Researcher: The target is a MerR-family transcriptional regulator from unclassified Bacteroidota, possibly just one domain: MDKMYYKISEVSQMLGETYATLRFWESEFADRLRIHKIKGTRYYKDEDIETIKNIQYLLRKAGCTIEGAKAKLANDTHRVAARRDVSERLRAVRDELLAIRREINTTSFTDDVIID

The starting antibody Fv, numbered sequentially along each chain, is: VH: EVQLVESGAEVKKPGASVKVSCKASGYTFTEYPMHWVRQAPGQRLEWMGWILVDLGMSKYSQKFQDRVTITRDTSASTAYMELSSLRSEDTAIYYCARFDESESKSDDYDYVAYLDYWGQGTLVTVSS VL: QSALTQPASVSGSPGQSITISCTGTSSDVGDHTVVSWFQQHPGKAPKLMLYDVSVRASGVSSRFSGSKSGNTASLTISGLQAEDEADYYCSSLTSSLKVVFGGGTKLTVL

The predicted pose of the binder on its target:
């Protein structure tokens, strides 16, 4: 890793989350997210970003409540991360298959060329 | 153009509840949090709370947290504020306001946030 | 909860410049908070005038300017006009995800 830390704008761009959402999660998951702050500026480490990815997965993909997500993270963080990774890989496969289907549909062949 | 249109004025008795709506148009409703602010006659603006519209998750001012509920309906692009156990002191104009944010131009903090568009206000009158 | 302190009233004559101050208290104010200014005419909703201390909102006259020094933000209105008579509020977003308003300043144009 070339960077020691990331700014909130970089984390927002990486994860597709607004600053408001990132701050909300920081507040709700304060026991697992201890973001280093100097004055009013946040500095995220790789570990912080991984924790935020797990929160994102649990709340947006797995459909957990805040309390449910806290429980899952407390009991088995590695299982949450593994499930997140599988979900991401399955989505990538689905996206590839949809692209192939779209290509097949747009390249439907007419009959062979017949010269009259 | 961004517009926030609130529901009409309400007259309530002490102990009742009121639910004010705020319909958004001219932007993608789920991309911006919504805040609620009230103003009693001749008094200052008073922040009540806010909602992350896409997740439906809210935070409240400590003063109101036992009585206020802020929700939304994404299919109707509408936010709601419900205040229960009304008292005469709750007579006020209730505003919704859109929350926006951007990167800070200053080195002193990492982002700026502001309430850029406001609803027209809903007068709630609580009288015995 | 922290509060922002504004003078209760300020007055000026047409064409003059006036300044409204907004001073924070300790725990959630200073260099790591964002300051906005709102104008409110009687019976109307507040209107965002300035954000990020000095950035004018769309359509706001260049007669409105802002600055900050230490824990005090200032709104300056030059070339005062009768239509500027209104209540003015500062606000800040605190580190605890809360919005704090000043008490408001009534500007009278004499």
């Amino acid at each position: 890793m070339d960077k020691m830390y990331y700014k909130i704008s970089e984390v927002s761009q990486m994860l597709g989350e607004t600053y408001a959402t990132l701050r909300f999660w920081e507040s709700e998951f304060a026991d697992r997210l201890r973001i280093h702050k100097i004055k009013g500026t946040r500095y995220y480490k790789d570990e912080d970003i991984e924790t935020i990815k797990n929160i994102q997965y649990l709340l947006r993909k797995a459909g957990c409540t805040i309390e449910g997500a806290k429980a899952k993270l407390a009991n088995d963080t590695h299982r949450v991360a593994a499930r997140r990774d599988v979900s991401e890989r399955l989505r990538a496969v689905r996206d590839e298959l949809l692209a192939i289907r779209r290509e097949i549909n747009t390249t439907s062949f007419t009959d062979d060329v017949i010269i009259d | 153009e961004v517009q926030l249109v609130e529901s009409g004025a309400e007259v309530k008795k002490p102990g009742a509840s009121v639910k004010v709506s705020c319909k958004a148009s001219g932007y993608t409703f789920t991309e911006y949090p919504m805040h609620w602010v009230r103003q009693a006659p001749g008094q200052r603006l008073e922040w009540m709370g806010w909602i992350l519209v896409d997740l439906g998750m809210s935070k409240y001012s400590q003063k109101f947290q036992d009585r206020v509920t802020i929700t939304r309906d994404t299919s109707a692009s509408t936010a709601y504020m419900e205040l229960s156990s009304l008292r005469s002191e709750d007579t006020a104009i209730y505003y919704c306001a859109r929350f926006d944010e951007s990167e800070s131009k200053s080195d002193d903090y990492d982002y700026v946030a502001y309430l850029d568009y406001w609803g027209q206000g809903t007068l709630v009158t609580v009288s015995s | 909860q922290s509060a922002l302190t504004q003078p209760a009233s300020v007055s000026g004559s047409p064409g003059q410049s006036i300044t409204i101050s907004c001073t924070g208290t300790s725990s959630d104010v200073g260099d790591h908070t964002v300051v906005s200014w709102f104008q409110q005419h009687p019976g109307k909703a507040p209107k965002l005038m300035l954000y990020d201390v000095s950035v004018r909102a769309s359509g706001v006259s260049s007669r409105f300017s802002g600055s900050k020094s230490g824990n005090t933000a200032s709104l300056t209105i030059s070339g005062l006009q009768a239509e500027d008579e209104a209540d003015y509020y500062c606000s800040s977003l605190t580190s605890s995800l809360k919005v704090v308003f000043g008490g408001g300043t009534k500007l009278t144009v004499l």

Where does it sit?

Modeller: Against the target's helical residues Tyr19 to Glu28, with Leu59 and Arg60 on one side and the Lys39 to Arg42 loop and strand on the other. Heavy-chain CDR-H2 covers the Phe24 and Arg60 side, while CDR-H3 reaches Tyr19 and the loop. All structures and binding changes here are computed, not observed.

Researcher: What does heavy-chain Asp54 to His do in CDR-H2?

Modeller: It is predicted to weaken binding. Asp54 forms a salt bridge with target Arg60. His still touches that arginine and hydrogen-bonds to it, but probably cannot replace the negative charge. The parent sequence stays.

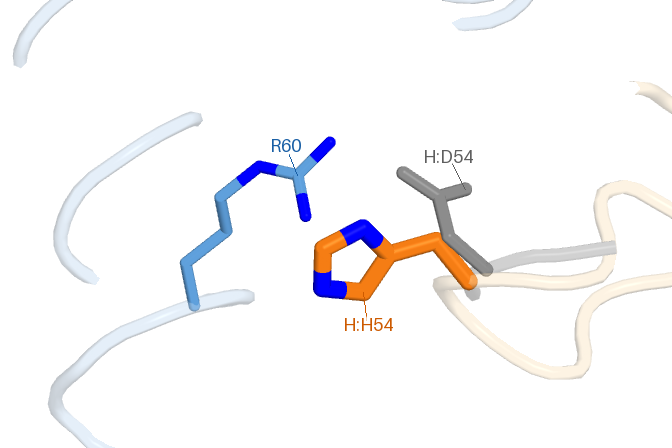
Heavy-chain Asp54 to His beside target Arg60, with the old side chain gray, the new one orange and target residues blue. Dashes in these pictures mark polar contacts in a single prediction; the description keeps to bonds found in a majority of the models.

Researcher: And heavy-chain Asp108 to Glu, in CDR-H3?

Modeller: Predicted binding is about the same. The backbone hydrogen bond to target Gly40 goes, as does heavy-chain Tyr109's contact there, and Glu only grazes the loop. Those contacts seem dispensable here, but Asp108 is kept.

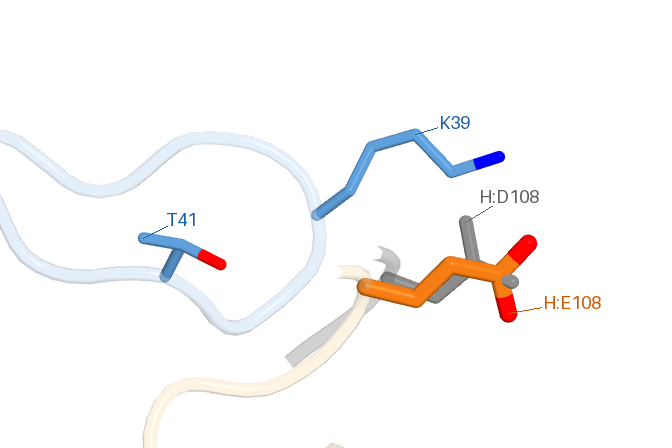
Heavy-chain Asp108 to Glu, with target Lys39 and Thr41.

Researcher: What about heavy-chain Phe99 to Glu, in the same loop?

Modeller: The calculation favors it. Phe rests against target Ala20, whereas Glu forms a salt bridge with target Arg23. Heavy-chain Trp50 also gains contact with Arg23 and Pro33 with Ala20, although Tyr111 loses its hydrogen bond to the arginine. A polar side chain seems to suit this charged neighborhood. This mutant becomes the parent sequence.

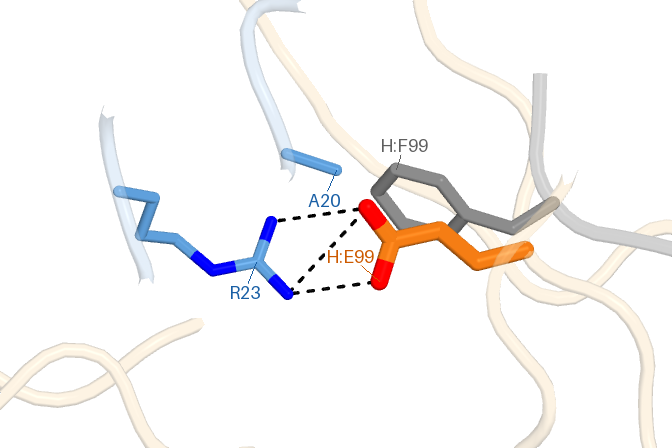
Heavy-chain Phe99 to Glu, with target Ala20 and Arg23.

Researcher: Suppose we take heavy-chain Glu99 to Gly.

Modeller: That gives a predicted loss. Gly has no side chain to reach target Arg23, and heavy-chain Trp50 loses its contact there too. Glu99 stays.

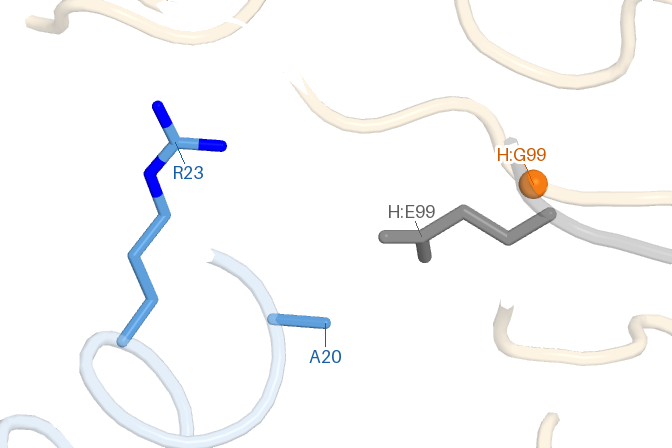
Heavy-chain Glu99 to Gly, with target Ala20 and Arg23.

Researcher: And heavy-chain Glu99 to Gln?

Modeller: Predicted binding is essentially unchanged, so Glu remains. The salt bridge disappears and Gln just brushes target Ala20, but heavy-chain Tyr111 regains its hydrogen bond to target Arg23, perhaps compensating. Taking Phe and Gly into account, I infer that a long polar side chain matters more than charge itself.

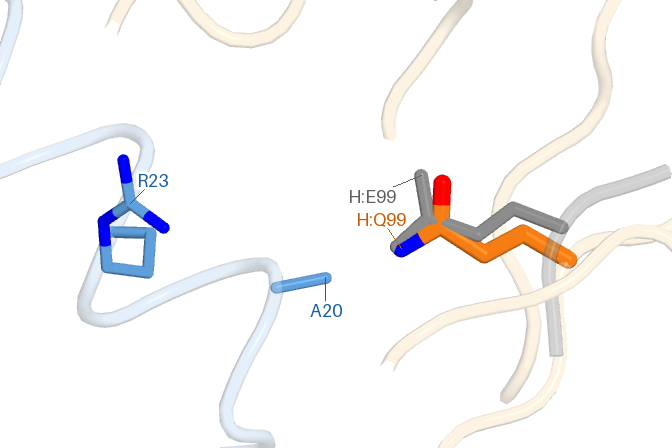
Heavy-chain Glu99 to Gln, with target Ala20 and Arg23.

Researcher: Back in CDR-H2, how does heavy-chain Leu55 to Asn fare?

Modeller: It is strongly disfavored by the calculation. Leu nestles against target Trp25 and Arg60, while Asn leaves the tryptophan and hardly reaches the arginine. Lost hydrophobic contact is the likely cause, and Leu55 is retained.

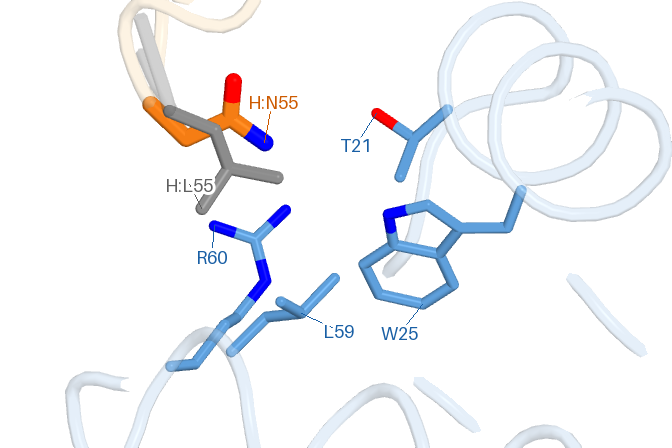
Heavy-chain Leu55 to Asn, with target Thr21, Trp25, Leu59 and Arg60.

Researcher: What if heavy-chain Leu55 to Val, Tyr109 to Asn and Tyr111 to Arg come together?

Modeller: Predicted binding is much weaker, and none is adopted. The shorter Val loses target Trp25. In CDR-H3, Asn109 trades contact with target Gly40 for a backbone hydrogen bond to Thr41, while Arg111 lies against target Ile8 and Tyr19 as Tyr did. Val is a plausible culprit, but this mutant cannot separate the substitutions.

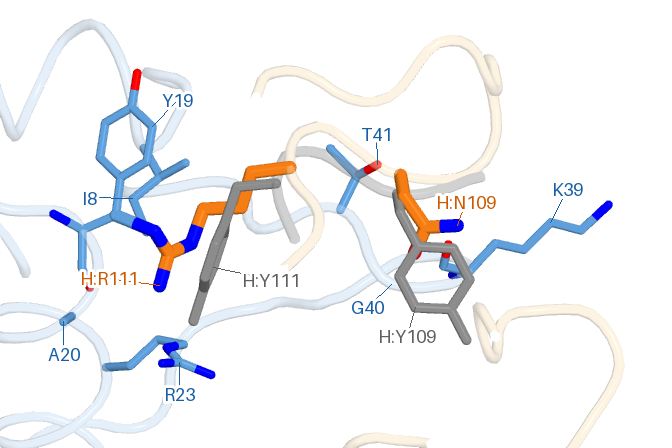
Heavy-chain Tyr111 to Arg and Tyr109 to Asn, with target Ile8, Tyr19, Ala20, Arg23 and Lys39 to Thr41.

Researcher: Then heavy-chain Tyr111 to Arg alone?

Modeller: The calculation shows no clear difference, so Tyr stays. Arg leaves target Ile8 and Tyr19 for the like-charged Arg23, which gains a possibly offsetting salt bridge with heavy-chain Glu101. The preceding loss therefore probably involves the other substitutions.

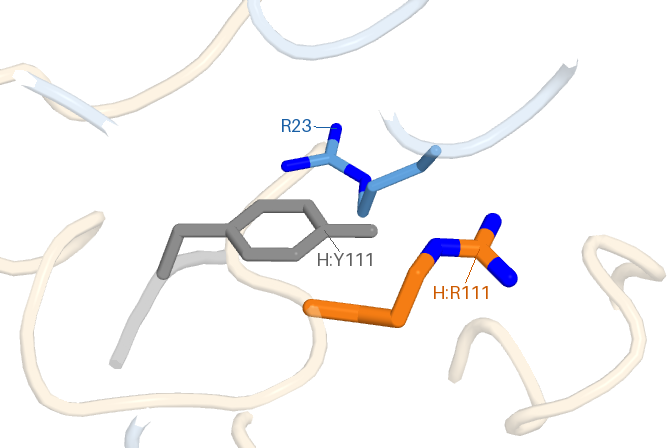
Heavy-chain Tyr111 to Arg beside target Arg23, with the old binder laid onto the new pose.

Researcher: How about heavy-chain Glu101 to Arg and Asp110 to Ser, with light-chain Leu93 to Asp?

Modeller: Together they bring a large predicted loss, and the parent sequence stands. Arg101 gives up Glu's hydrogen bonds to the backbone of target Tyr19 and Ala20. Ser110 loses Asp's salt bridge with target Arg42 and its backbone hydrogen bonds. Light-chain Asp93, in CDR-L3, pairs with target Arg23, but heavy-chain Glu99 no longer does. No single substitution can be blamed.

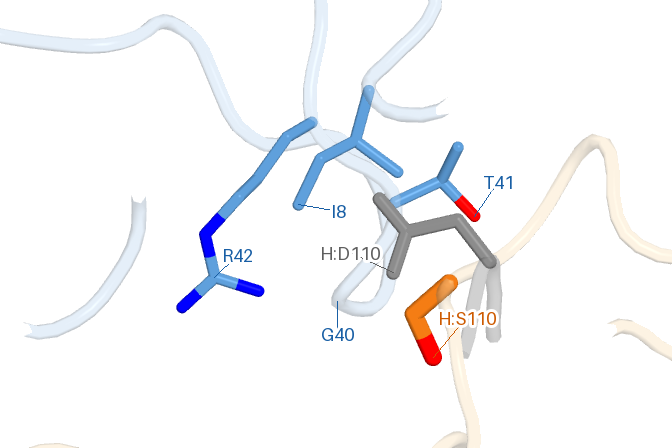
Heavy-chain Asp110 to Ser, with target Ile8, Gly40, Thr41 and Arg42.

Researcher: What happens with heavy-chain Leu55 to Asp?

Modeller: It is predicted to weaken binding sharply. Asp forms a salt bridge with target Arg60, but heavy-chain Asp54 loses its own, and the contact with target Trp25 is gone. As with Asn, a polar group seems a poor exchange for leucine's hydrophobic bulk. Leu stays.

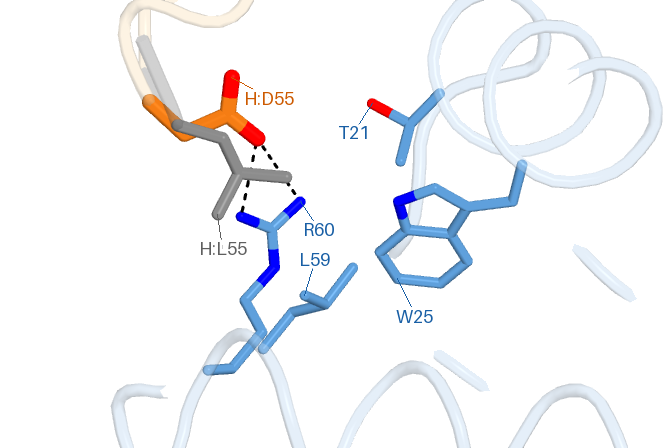
Heavy-chain Leu55 to Asp, with target Thr21, Trp25, Leu59 and Arg60.

Researcher: And heavy-chain Pro33 to Asn, Asp108 to Ala and Asp110 to Asn?

Modeller: The calculation disfavors the combination, so it is dropped. Asn33, in CDR-H1, loosens the contact with target Ala20. In this parent sequence, Asp108 and Asp110 pair with target Lys39 and Arg42, and their neutral replacements lose both salt bridges and the backbone hydrogen bonds. Removing both acids may be costly, though neither effect is isolated.

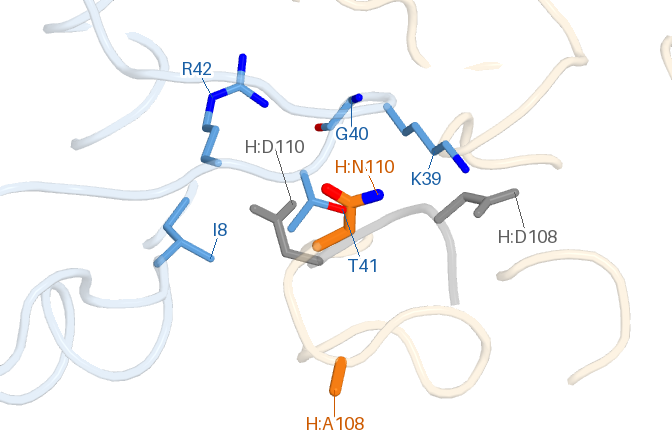
Heavy-chain Asp110 to Asn and Asp108 to Ala, with target Ile8 and Lys39 to Arg42.

Researcher: What does heavy-chain Leu52 to Phe do in CDR-H2?

Modeller: Predicted binding becomes far weaker. Both side chains contact target Ala20, Thr21 and Phe24, so those contacts don't explain it. However, heavy-chain Trp50 loses target Ala20 and Arg23, and heavy-chain Leu55 shifts from Trp25 to Phe24. The larger ring may crowd its neighbors. Leu52 remains.

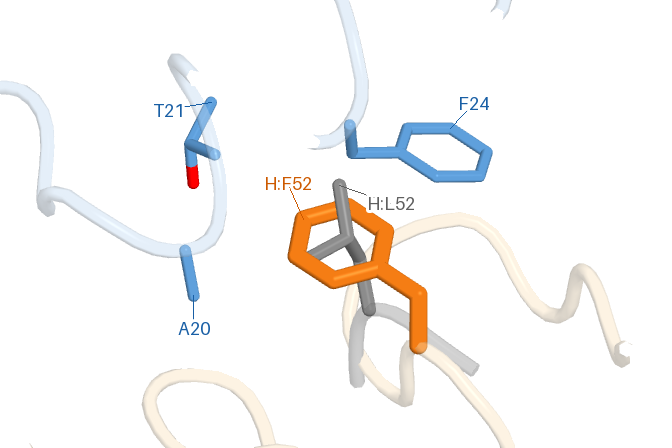
Heavy-chain Leu52 to Phe, with target Ala20, Thr21 and Phe24.

Researcher: In CDR-L3, what about light-chain Leu97 to Ser?

Modeller: That is a predicted gain, and it enters the parent sequence. Leu touches target Arg23, Glu26 and Ser27, while Ser keeps only Arg23. A small polar residue may suit this polar surface better, though the contacts alone don't account for the gain.

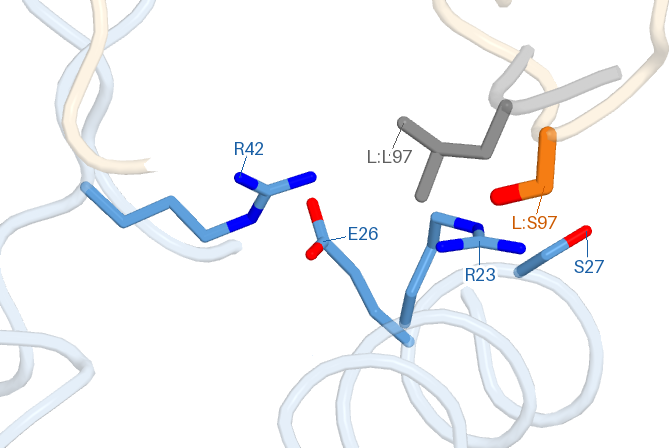
Light-chain Leu97 to Ser, with target Arg23, Glu26, Ser27 and Arg42.

Researcher: And heavy-chain Lys59 to Asn, with light-chain His32 to Tyr and Val99 to Trp?

Modeller: The set is predicted to strengthen binding and is carried forward. Asn59, in CDR-H2, stays against target Phe24 and replaces a salt bridge to Glu28 with a hydrogen bond. Tyr32, in CDR-L1, touches target Lys39 as His did. Trp99, in CDR-L3, just reaches target Arg23, where Val has no steady contact. These changes offer no clear explanation, and the credit cannot be divided.

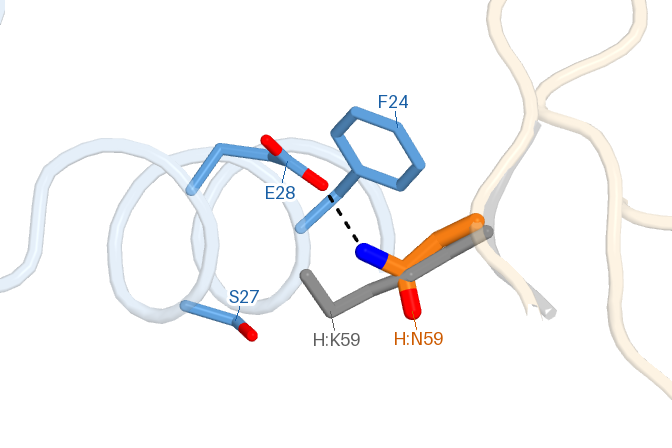
Heavy-chain Lys59 to Asn, with target Phe24, Ser27 and Glu28.

Researcher: Which design comes out best overall?

Modeller: That mutant, with much stronger predicted binding than the starting antibody. It carries heavy-chain Asn59 and Glu99 plus light-chain Tyr32, Ser97 and Trp99: VH: EVQLVESGAEVKKPGASVKVSCKASGYTFTEYPMHWVRQAPGQRLEWMGWILVDLGMSNYSQKFQDRVTITRDTSASTAYMELSSLRSEDTAIYYCAREDESESKSDDYDYVAYLDYWGQGTLVTVSS VL: QSALTQPASVSGSPGQSITISCTGTSSDVGDYTVVSWFQQHPGKAPKLMLYDVSVRASGVSSRFSGSKSGNTASLTISGLQAEDEADYYCSSLTSSSKWVFGGGTKLTVL

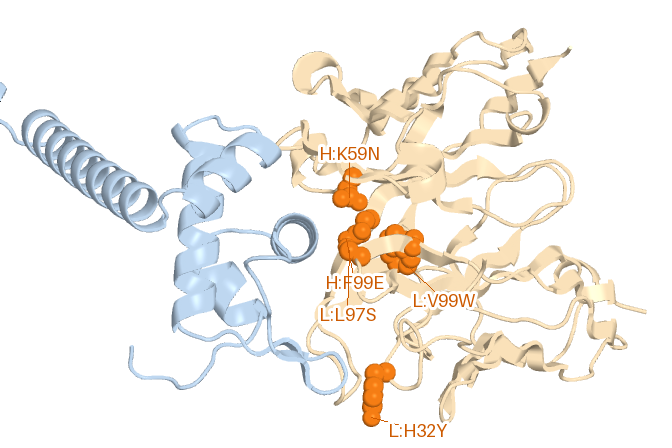
The final complex, with the target pale blue, the binder pale orange and side chains that differ from the start as orange spheres.

Researcher: So what does this target want from a binder?

Modeller: The predictions favor a closely fitted hydrophobic CDR-H2, with heavy-chain Leu52 against target Ala20, Thr21 and Phe24 and heavy-chain Leu55 against Trp25. Heavy-chain Trp50 and Met57 also cover this face, though neither is varied. Around it they favor polar partners: an acid at heavy-chain 54 for target Arg60, and Glu or Gln at heavy-chain 99 plus Ser at light-chain 97 near target Arg23.

Keeping heavy-chain Glu101 and Asp110 looks prudent, although both change only in combinations and the final model lacks Asp110's salt bridge. The predictions argue against Phe at heavy-chain 52, His at 54, short polar residues at 55 and Phe or Gly at 99. They also discourage adding a salt bridge that merely takes an arginine from its existing partner.